Mutations in an antibody Fv directed at an Acinetobacter DUF4054 protein

A loop leucine, met by tryptophan and isoleucine side chains from the antibody, marks this site on the DUF4054 domain-containing protein of Acinetobacter. All structures and mutational effects described here come from computation, with no experimental measurement.

Target sequence: MNQESIMKVYEVGAFEKYEEGFHAFYRTLDKAKALRLCEKVQEHMLKIPKIDLSASDEEYKAHMEVCALTDKEFKNSTGVDLSLSDYANGFYEIQVHGFDLD

Starting Fv: VH: QVQLVQSGGEVKKPGASVKVSCKASGYIFTFSLISWVRQAPGQGLEWMGWISPDSGITKYAQKVQGRVSMTIDTHTSTANMELRSLRSDDTAVYYCAKTRAYYGTPPVSRPLDVWGQGTTVTVSS VL: DVVMTQSPLSLPVTLGQPASISCRSSQSLQVSSGNIYLSWFQQRPGQSPRRLIYKGSNRSSGVPDRFSGSGSGTDFTLKISRVEAEDVGVYYCMQSILLKFTFGGGTKVEIK

Structure prediction before any mutation:
Amino acid sequence: MNQESIMKVYEVGAFEKYEEGFHAFYRTLDKAKALRLCEKVQEHMLKIPKIDLSASDEEYKAHMEVCALTDKEFKNSTGVDLSLSDYANGFYEIQVHGFDLD
Amino acid sequence: QVQLVQSGGEVKKPGASVKVSCKASGYIFTFSLISWVRQAPGQGLEWMGWISPDSGITKYAQKVQGRVSMTIDTHTSTANMELRSLRSDDTAVYYCAKTRAYYGTPPVSRPLDVWGQGTTVTVSS
Amino acid sequence: DVVMTQSPLSLPVTLGQPASISCRSSQSLQVSSGNIYLSWFQQRPGQSPRRLIYKGSNRSSGVPDRFSGSGSGTDFTLKISRVEAEDVGVYYCMQSILLKFTFGGGTKVEIK
Repeated sequence: MNQESIMKVYEVGAFEKYEEGFHAFYRTLDKAKALRLCEKVQEHMLKIPKIDLSASDEEYKAHMEVCALTDKEFKNSTGVDLSLSDYANGFYEIQVHGFDLD
Repeated sequence: QVQLVQSGGEVKKPGASVKVSCKASGYIFTFSLISWVRQAPGQGLEWMGWISPDSGITKYAQKVQGRVSMTIDTHTSTANMELRSLRSDDTAVYYCAKTRAYYGTPPVSRPLDVWGQGTTVTVSS
Repeated sequence: DVVMTQSPLSLPVTLGQPASISCRSSQSLQVSSGNIYLSWFQQRPGQSPRRLIYKGSNRSSGVPDRFSGSGSGTDFTLKISRVEAEDVGVYYCMQSILLKFTFGGGTKVEIK
């Protein structure tokens, strides 16, 4: 129990294993808040529909509207401004990383 | 290390065709689009199109539509661009460049992050 | 069909001084959530282009913090806070809000 003076910072971010590694988009001292945000990101990412690269311009514009609406709903729910479609593509895993501040 | 290495320069006559290749390494080839961008002497950059190595789907710039074919050889991690019915104003440096993209990705937010060294194509009589 | 217009075409600058490059698009590059689909590229003499900025203001890896992107909607700016000799070259904006990309005409930065 000799950990009382050590504060931890929790980062919520996206991990991309091939090129980019981990990129945090949120920091907090509250572990429970970090874990809840991670879960909310994952939940809202599932609402982003898939789109085929052969999509027509009309289909692509409609897809963009859905993505933007989902991002707005996420921001309203969490207070965090995040482009979910940047991560809802199979390359990324949302993670929480803890660090000691001493 | 992510690299795009292009084929050597070529001299062609008007009416001929040219095929420029772009060999990728250091990443999973099917996880990015390959774009082709050209630059005439003393001029700006002109996007020609891209191909998805995963699906073979292409998008071409209207200016070259009908004269260009982009293809993929996944065995060798190579993208090819063929431009037919060459004219003198097709004289340019041709670049390949990659864009991270995977099936279901909405508007491309991080385009053209790695570029090849360029291939000079000269069209003259 | 997005037209990208850059100004100025040529930008002579003094070493150590700021530089500012403008890019305008014929339609919005910003979706209703605020995301921006504009990138900036640098091409040094004799070299391939490299990406400096994506999503309007995000620096690519290895890009010095003297480069910054800003703007919204149809109007965008690339700034160099203190120009260095290695910053000589041509700078291009590019839209990717559509699946068919479009470059601006370029801005040549040169030392006075």

Residues are numbered sequentially along each chain. The leucine, target Leu53, initially lies against heavy-chain Trp50 and Ile57. Elsewhere the heavy chain covers target Tyr18 and Phe91 and forms salt bridges to Glu16, Glu19 and Glu20, while the light chain meets helical residues including Tyr60, Ala68, Asp71 and Asp86. Each mutant is compared with its parent, the best design up to that point.

Heavy-chain D54E, in CDR-H2, leaves predicted affinity essentially unchanged. Neither aspartate nor the longer glutamate holds a steady contact with the target, so the extra reach apparently finds no partner.

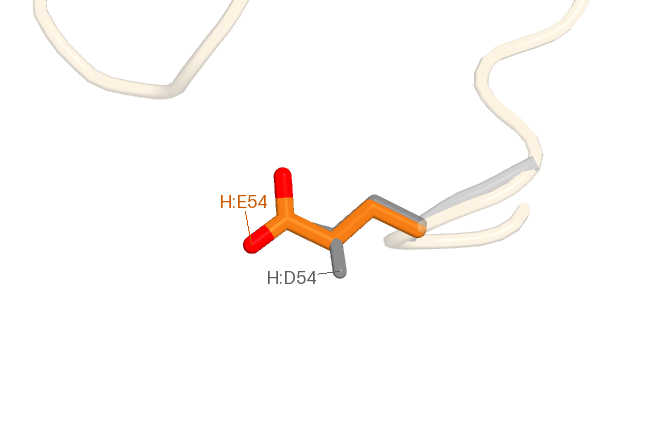
Heavy-chain D54E, with the old side chain gray and the new one orange; target residues, blue in these close-ups, are too distant to appear here. Each close-up shows one of several predicted models, with close polar atoms joined by dashes; the text goes by what most predictions agree on, which may be fewer bonds.

Heavy-chain I57F with K98L lowers predicted affinity. Phe57 in CDR-H2 covers target Leu53 and Ser54 as isoleucine does, but Leu98 in CDR-H3 cannot replace the lysine's salt bridge to target Glu19. The heavy chain also loses its bridge to Glu16 and hydrogen bonds to the Ile51 and Ala55 backbone. Removing a positive charge beside an acidic patch is a plausible cause, although the mutations are not tested separately.

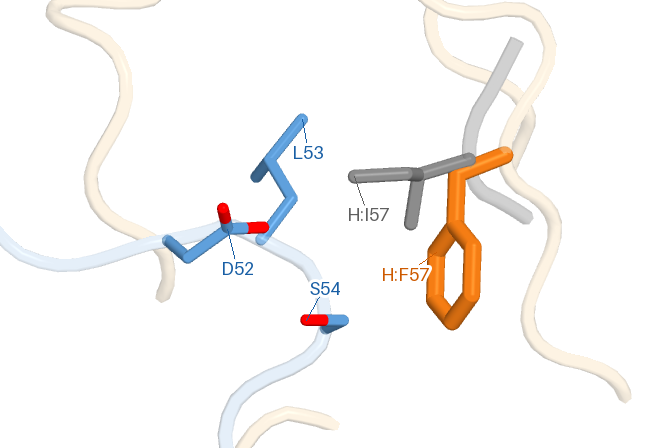
Heavy-chain I57F beside target Asp52, Leu53 and Ser54.

With light-chain S32K in CDR-L1, predicted affinity falls. Serine only grazes target Ala68 and Lys72, whereas lysine rests against Glu65 and makes a backbone hydrogen bond to it, without a salt bridge. Other contacts form too, but hydrogen bonds from light-chain Asn35 to target Ser83 and heavy-chain Lys59 to target Ala55 disappear, suggesting that the long side chain shifts the fit unfavorably.

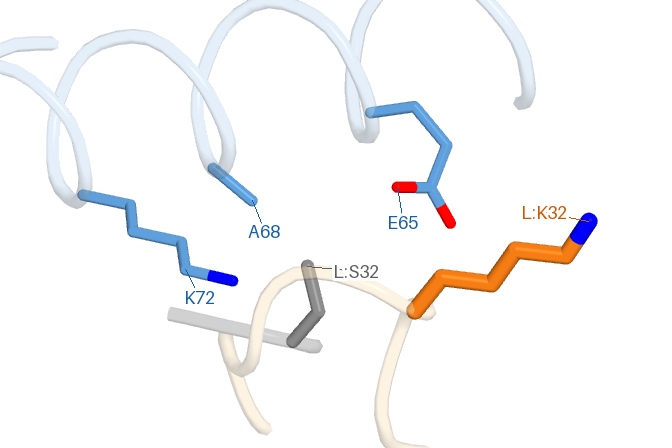
Light-chain S32K with target Glu65, Ala68 and Lys72.

Heavy-chain F31I has little effect on predicted affinity. Isoleucine takes over the CDR-H1 contacts with target Tyr18 and Phe91, so an aromatic ring seems unnecessary here. The backbone hydrogen bond between heavy-chain Gly104 and target Ile51 is lost at no evident cost.

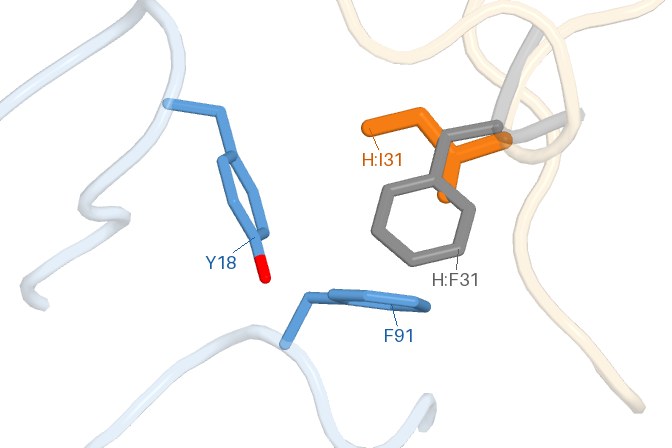
Heavy-chain F31I against target Tyr18 and Phe91.

Predicted affinity holds steady with heavy-chain Y103W in CDR-H3. Tyrosine lies against target Lys50, and the larger indole extends to Asn89 and Gly90 as well, while the Gly104 backbone bond is again lost. Broader coverage of this polar loop surface brings no net benefit.

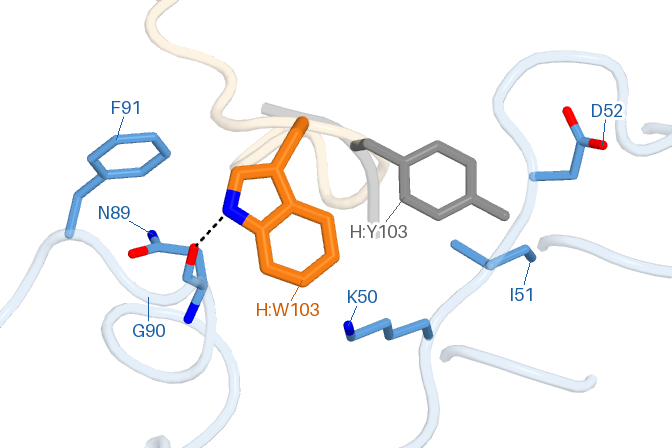
Heavy-chain Y103W near target Lys50, Asn89 and Gly90.

Heavy-chain T105L, also in CDR-H3, is neutral for predicted affinity. Threonine brushes target Ile51 and Asn89, and leucine brushes Ile51 and His63. The added hydrophobic surface probably stays too loosely engaged to matter.

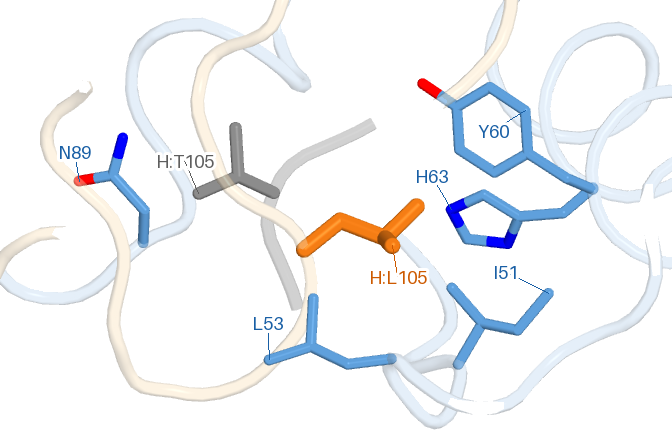
Heavy-chain T105L among target Ile51, His63 and Asn89.

Combining heavy-chain R100N with light-chain L99I leaves predicted affinity about level. Asn100 in CDR-H3 still touches target Phe91 but gives up the arginine's salt bridges to Glu16 and Glu19, and the heavy-chain Lys98 bridge goes too. Ile99 in CDR-L3 keeps target Tyr60 and adds Leu53, which also gains contacts from heavy-chain Leu33 and Lys59. Gains around the leucine may offset the lost charge pairs.

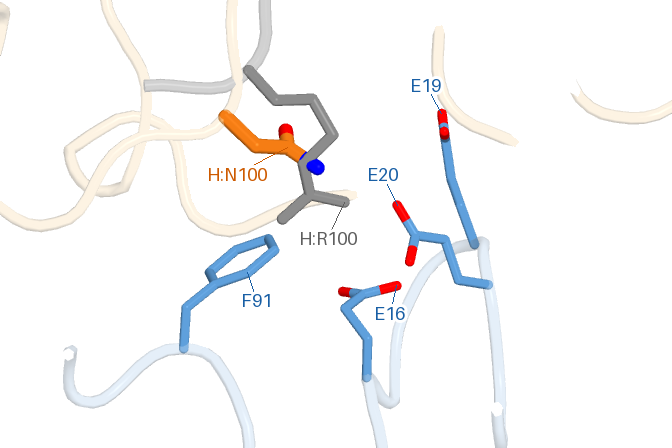
Heavy-chain R100N with target Glu16, Glu19, Glu20 and Phe91.

Heavy-chain I28V makes no appreciable difference to predicted affinity. Both branched side chains sit against target Tyr18, so this CDR-H1 contact appears not to need the extra carbon of isoleucine.

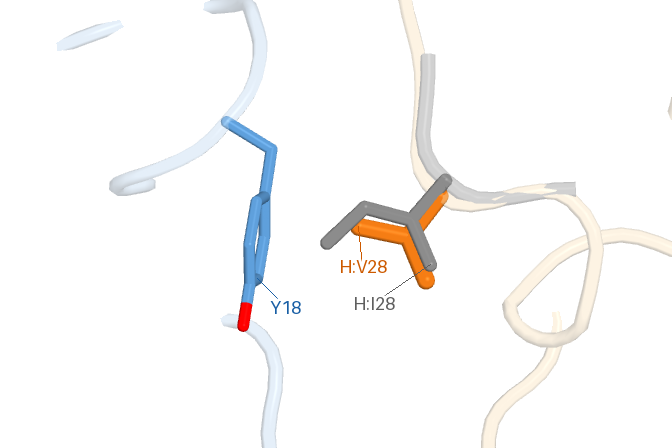
Heavy-chain I28V next to target Tyr18.

Predicted affinity rises with heavy-chain Y103N, and this mutant becomes the parent. Asparagine gives up the contact with target Lys50 and only skims Asn89, and the Gly104 backbone bond is lost. Light-chain Leu98 now reaches target Asp57, although light-chain Asp1 also approaches that like charge. The local contacts do not explain the gain. Since tryptophan brings no benefit here, a small polar residue may let the Fv settle better than either ring does.

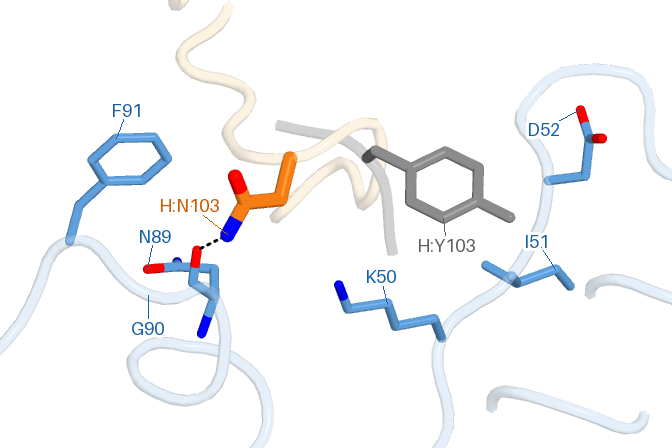
Heavy-chain Y103N near target Lys50, Asn89 and Gly90.

Heavy-chain S55L together with light-chain S32A reduces predicted affinity. In CDR-H2, Leu55 loses the serine's faint contact with target Leu53. In this parent, light-chain Ser32 hydrogen bonds to target Glu65 through both side chain and backbone, whereas alanine merely grazes Ala68. The missing hydroxyl may matter, and both replacements of Ser32 occur in poorer designs, but Leu55 could share the cost.

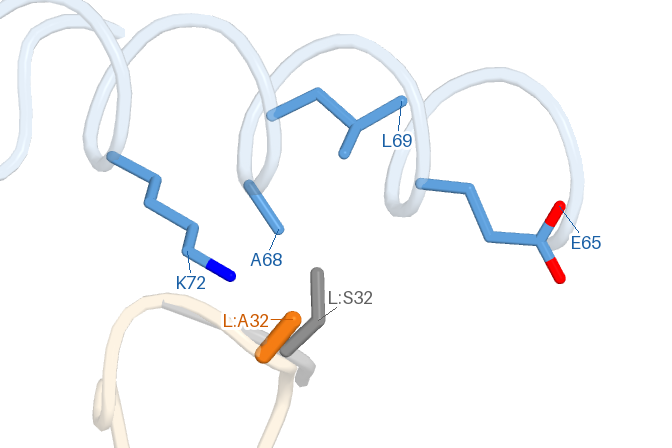
Light-chain S32A with target Glu65, Ala68 and Lys72.

For light-chain L99F, predicted affinity drops. Phenylalanine retains target Tyr60 and adds Ala55, and light-chain Lys100 gains a salt bridge to target Asp57, while light-chain Leu98 loses its contact there. Given that isoleucine is tolerated in the earlier double mutant, the rigid ring may fit this space less well than an aliphatic side chain.

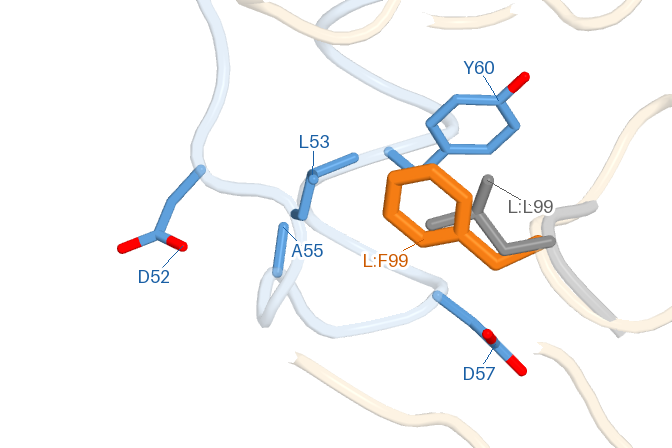
Light-chain L99F near target Leu53, Ala55, Asp57 and Tyr60.

Heavy-chain Y102N raises predicted affinity and is carried forward alongside Y103N. Tyrosine contacts target Asn89 and Phe91, and asparagine keeps only Phe91. Further along CDR-H3, Pro107 now settles against target Met64 and Ser85, and Val108 exchanges its packing against target Tyr60 for a backbone hydrogen bond. Removing the ring probably allows the loop to sit more closely against the helices.

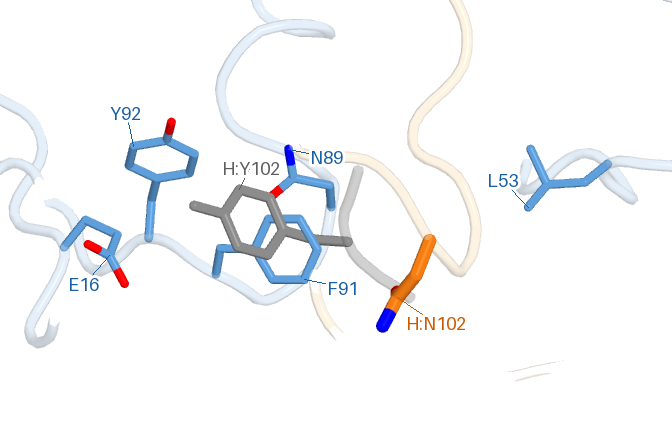
Heavy-chain Y102N beside target Asn89, Phe91 and Tyr92.

Heavy-chain R110K, in CDR-H3, leaves predicted affinity much the same. Lysine preserves the salt bridge to target Glu20 but not the arginine's hydrogen bond to Tyr92, suggesting that either positive side chain serves.

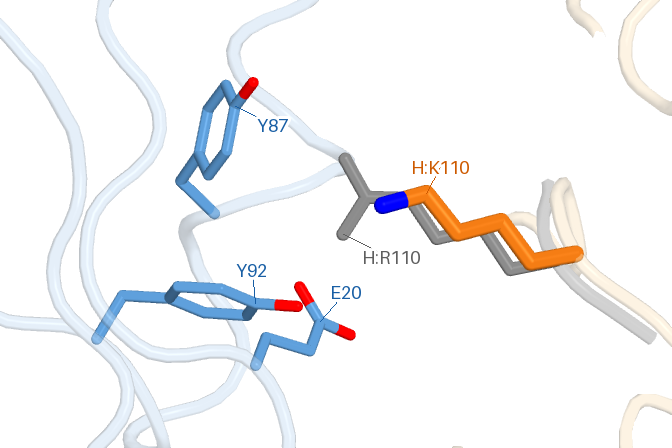
Heavy-chain R110K with target Glu20, Tyr87 and Tyr92.

Predicted affinity is little altered by heavy-chain F31N. Asparagine stays against target Phe91 and releases Tyr18. Taken with F31I, this implies that the position requires neither a ring nor a hydrophobic side chain.

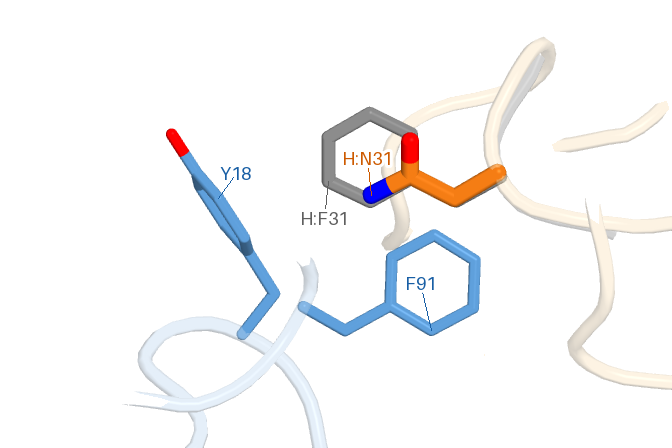
Heavy-chain F31N by target Tyr18 and Phe91.

Light-chain S96D, in CDR-L3, causes predicted affinity to fall. Serine lightly touches target Tyr60, and aspartate has no stable partner. Despite new contacts elsewhere, heavy-chain Pro107 leaves target Met64 and Ser85, and heavy-chain Lys59 loses its bond to Ala55. An unpaired charge here may disturb the neighboring loops.

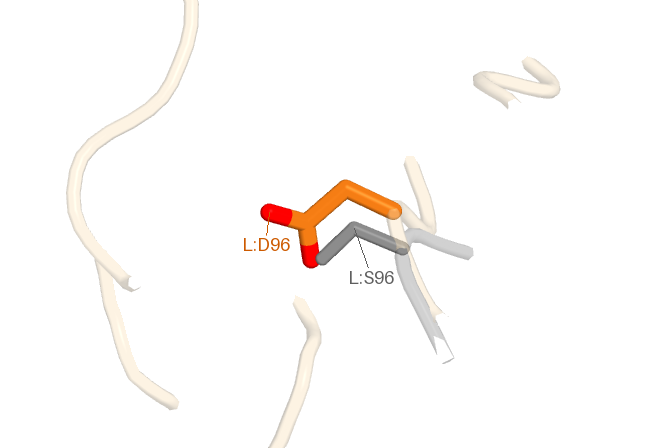
Light-chain S96D, with no target residue near enough to draw.

With heavy-chain R100P and light-chain V31I, predicted affinity falls sharply. The parent's Arg100 forms salt bridges to target Glu16, Glu19 and Glu20, whereas proline only skirts Asn89 and Phe91. Ile31 in CDR-L1 keeps target Met64 and Ala68 but loses Glu65, and heavy-chain Pro107 leaves Met64. Because the earlier R100N double mutant loses salt bridges without a net penalty, charge alone may not explain the drop. Proline could distort CDR-H3, and V31I may contribute.

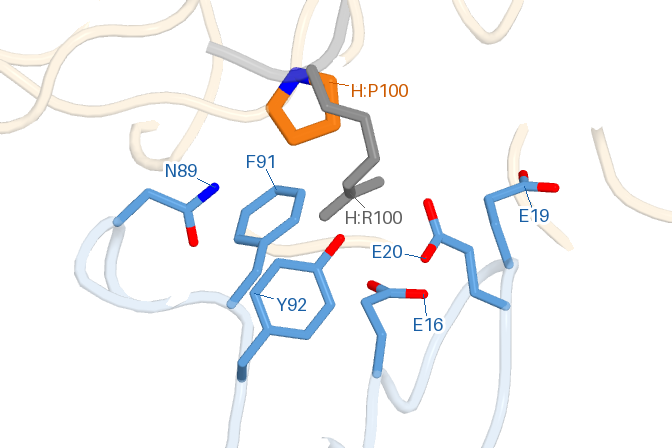
Heavy-chain R100P with target Glu16, Glu19, Glu20 and Phe91.

Heavy-chain G26P plus Y27E, in CDR-H1, lowers predicted affinity. Position 26 has no steady target contact before or after. Tyr27 lies against target Glu19, a contact that Glu27 lacks and that heavy-chain Val2 also loses. Repulsion between the glutamates and a backbone constrained by proline are both possible causes.

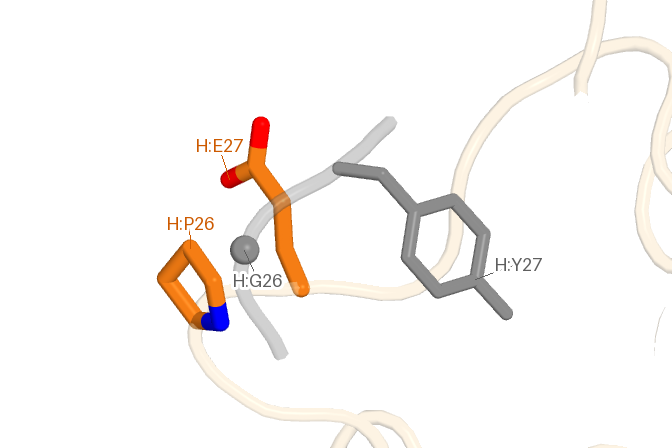
Heavy-chain G26P and Y27E, with the parent overlaid on the mutant pose and no target residue within drawing range.

When heavy-chain W50M is paired with light-chain L98E, predicted affinity rises, and both are retained. Met50 in CDR-H2 keeps the contact with target Leu53. Heavy-chain Lys59 now lies along that leucine and hydrogen bonds to its backbone, and heavy-chain Ile57 reaches target Asp52. In CDR-L3, Glu98 gives up the contacts with target Asp57 and Lys61 and only grazes Tyr60, while some heavy-chain contacts with Glu16, Glu19 and Phe91 lapse. Flexible methionine may let CDR-H2 close around Leu53, but neither mutation can be credited alone.

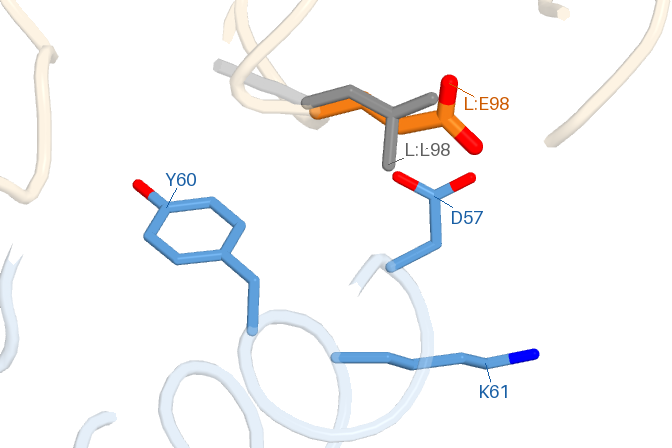
Light-chain L98E near target Asp57, Tyr60 and Lys61.

This mutant is the best design overall, carrying heavy-chain W50M, Y102N and Y103N and light-chain L98E. Its predicted affinity is far above that of the starting Fv, and its interface is modelled with confidence.

Final Fv: VH: QVQLVQSGGEVKKPGASVKVSCKASGYIFTFSLISWVRQAPGQGLEWMGMISPDSGITKYAQKVQGRVSMTIDTHTSTANMELRSLRSDDTAVYYCAKTRANNGTPPVSRPLDVWGQGTTVTVSS VL: DVVMTQSPLSLPVTLGQPASISCRSSQSLQVSSGNIYLSWFQQRPGQSPRRLIYKGSNRSSGVPDRFSGSGSGTDFTLKISRVEAEDVGVYYCMQSIELKFTFGGGTKVEIK

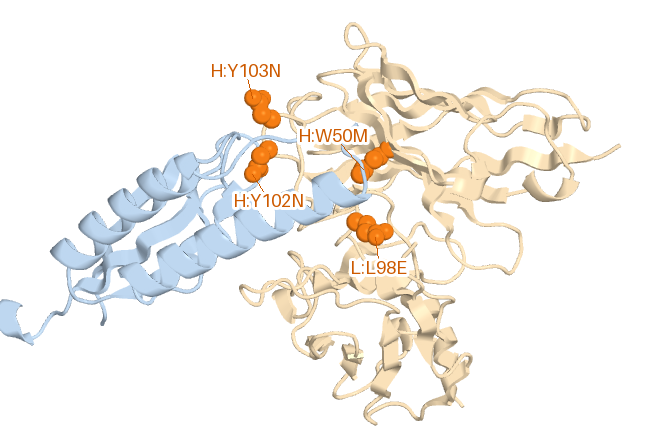
The final complex, with the target pale blue, the Fv pale orange and the mutated side chains as orange spheres.

The predictions favor a binder that surrounds target Leu53 and Tyr60 with aliphatic side chains, here heavy-chain Met50, Ile57 and Pro106 and light-chain Leu99, while heavy-chain Lys59 bonds to the Leu53 and Ala55 backbone. Small polar residues are preferred at heavy-chain positions 102 and 103, with Pro107 seated against target Met64 and Ser85. The target's acidic residues call for positive or hydrogen-bonding partners: heavy-chain Lys98 for Glu19, heavy-chain Arg100 and either arginine or lysine at 110 for Glu20, heavy-chain Ser109 and light-chain Lys55 for Asp86, and light-chain Asn35 for Asp71. Heavy-chain positions 28, 31, 54 and 105 tolerate the replacements tried.

The predictions disfavor lysine in place of light-chain Ser32, aspartate at light-chain 96 and phenylalanine at light-chain 99. On the less certain evidence of double mutants, they also argue against proline at heavy-chain 26 or 100 and against removing a positive charge or adding a negative one near target Glu19.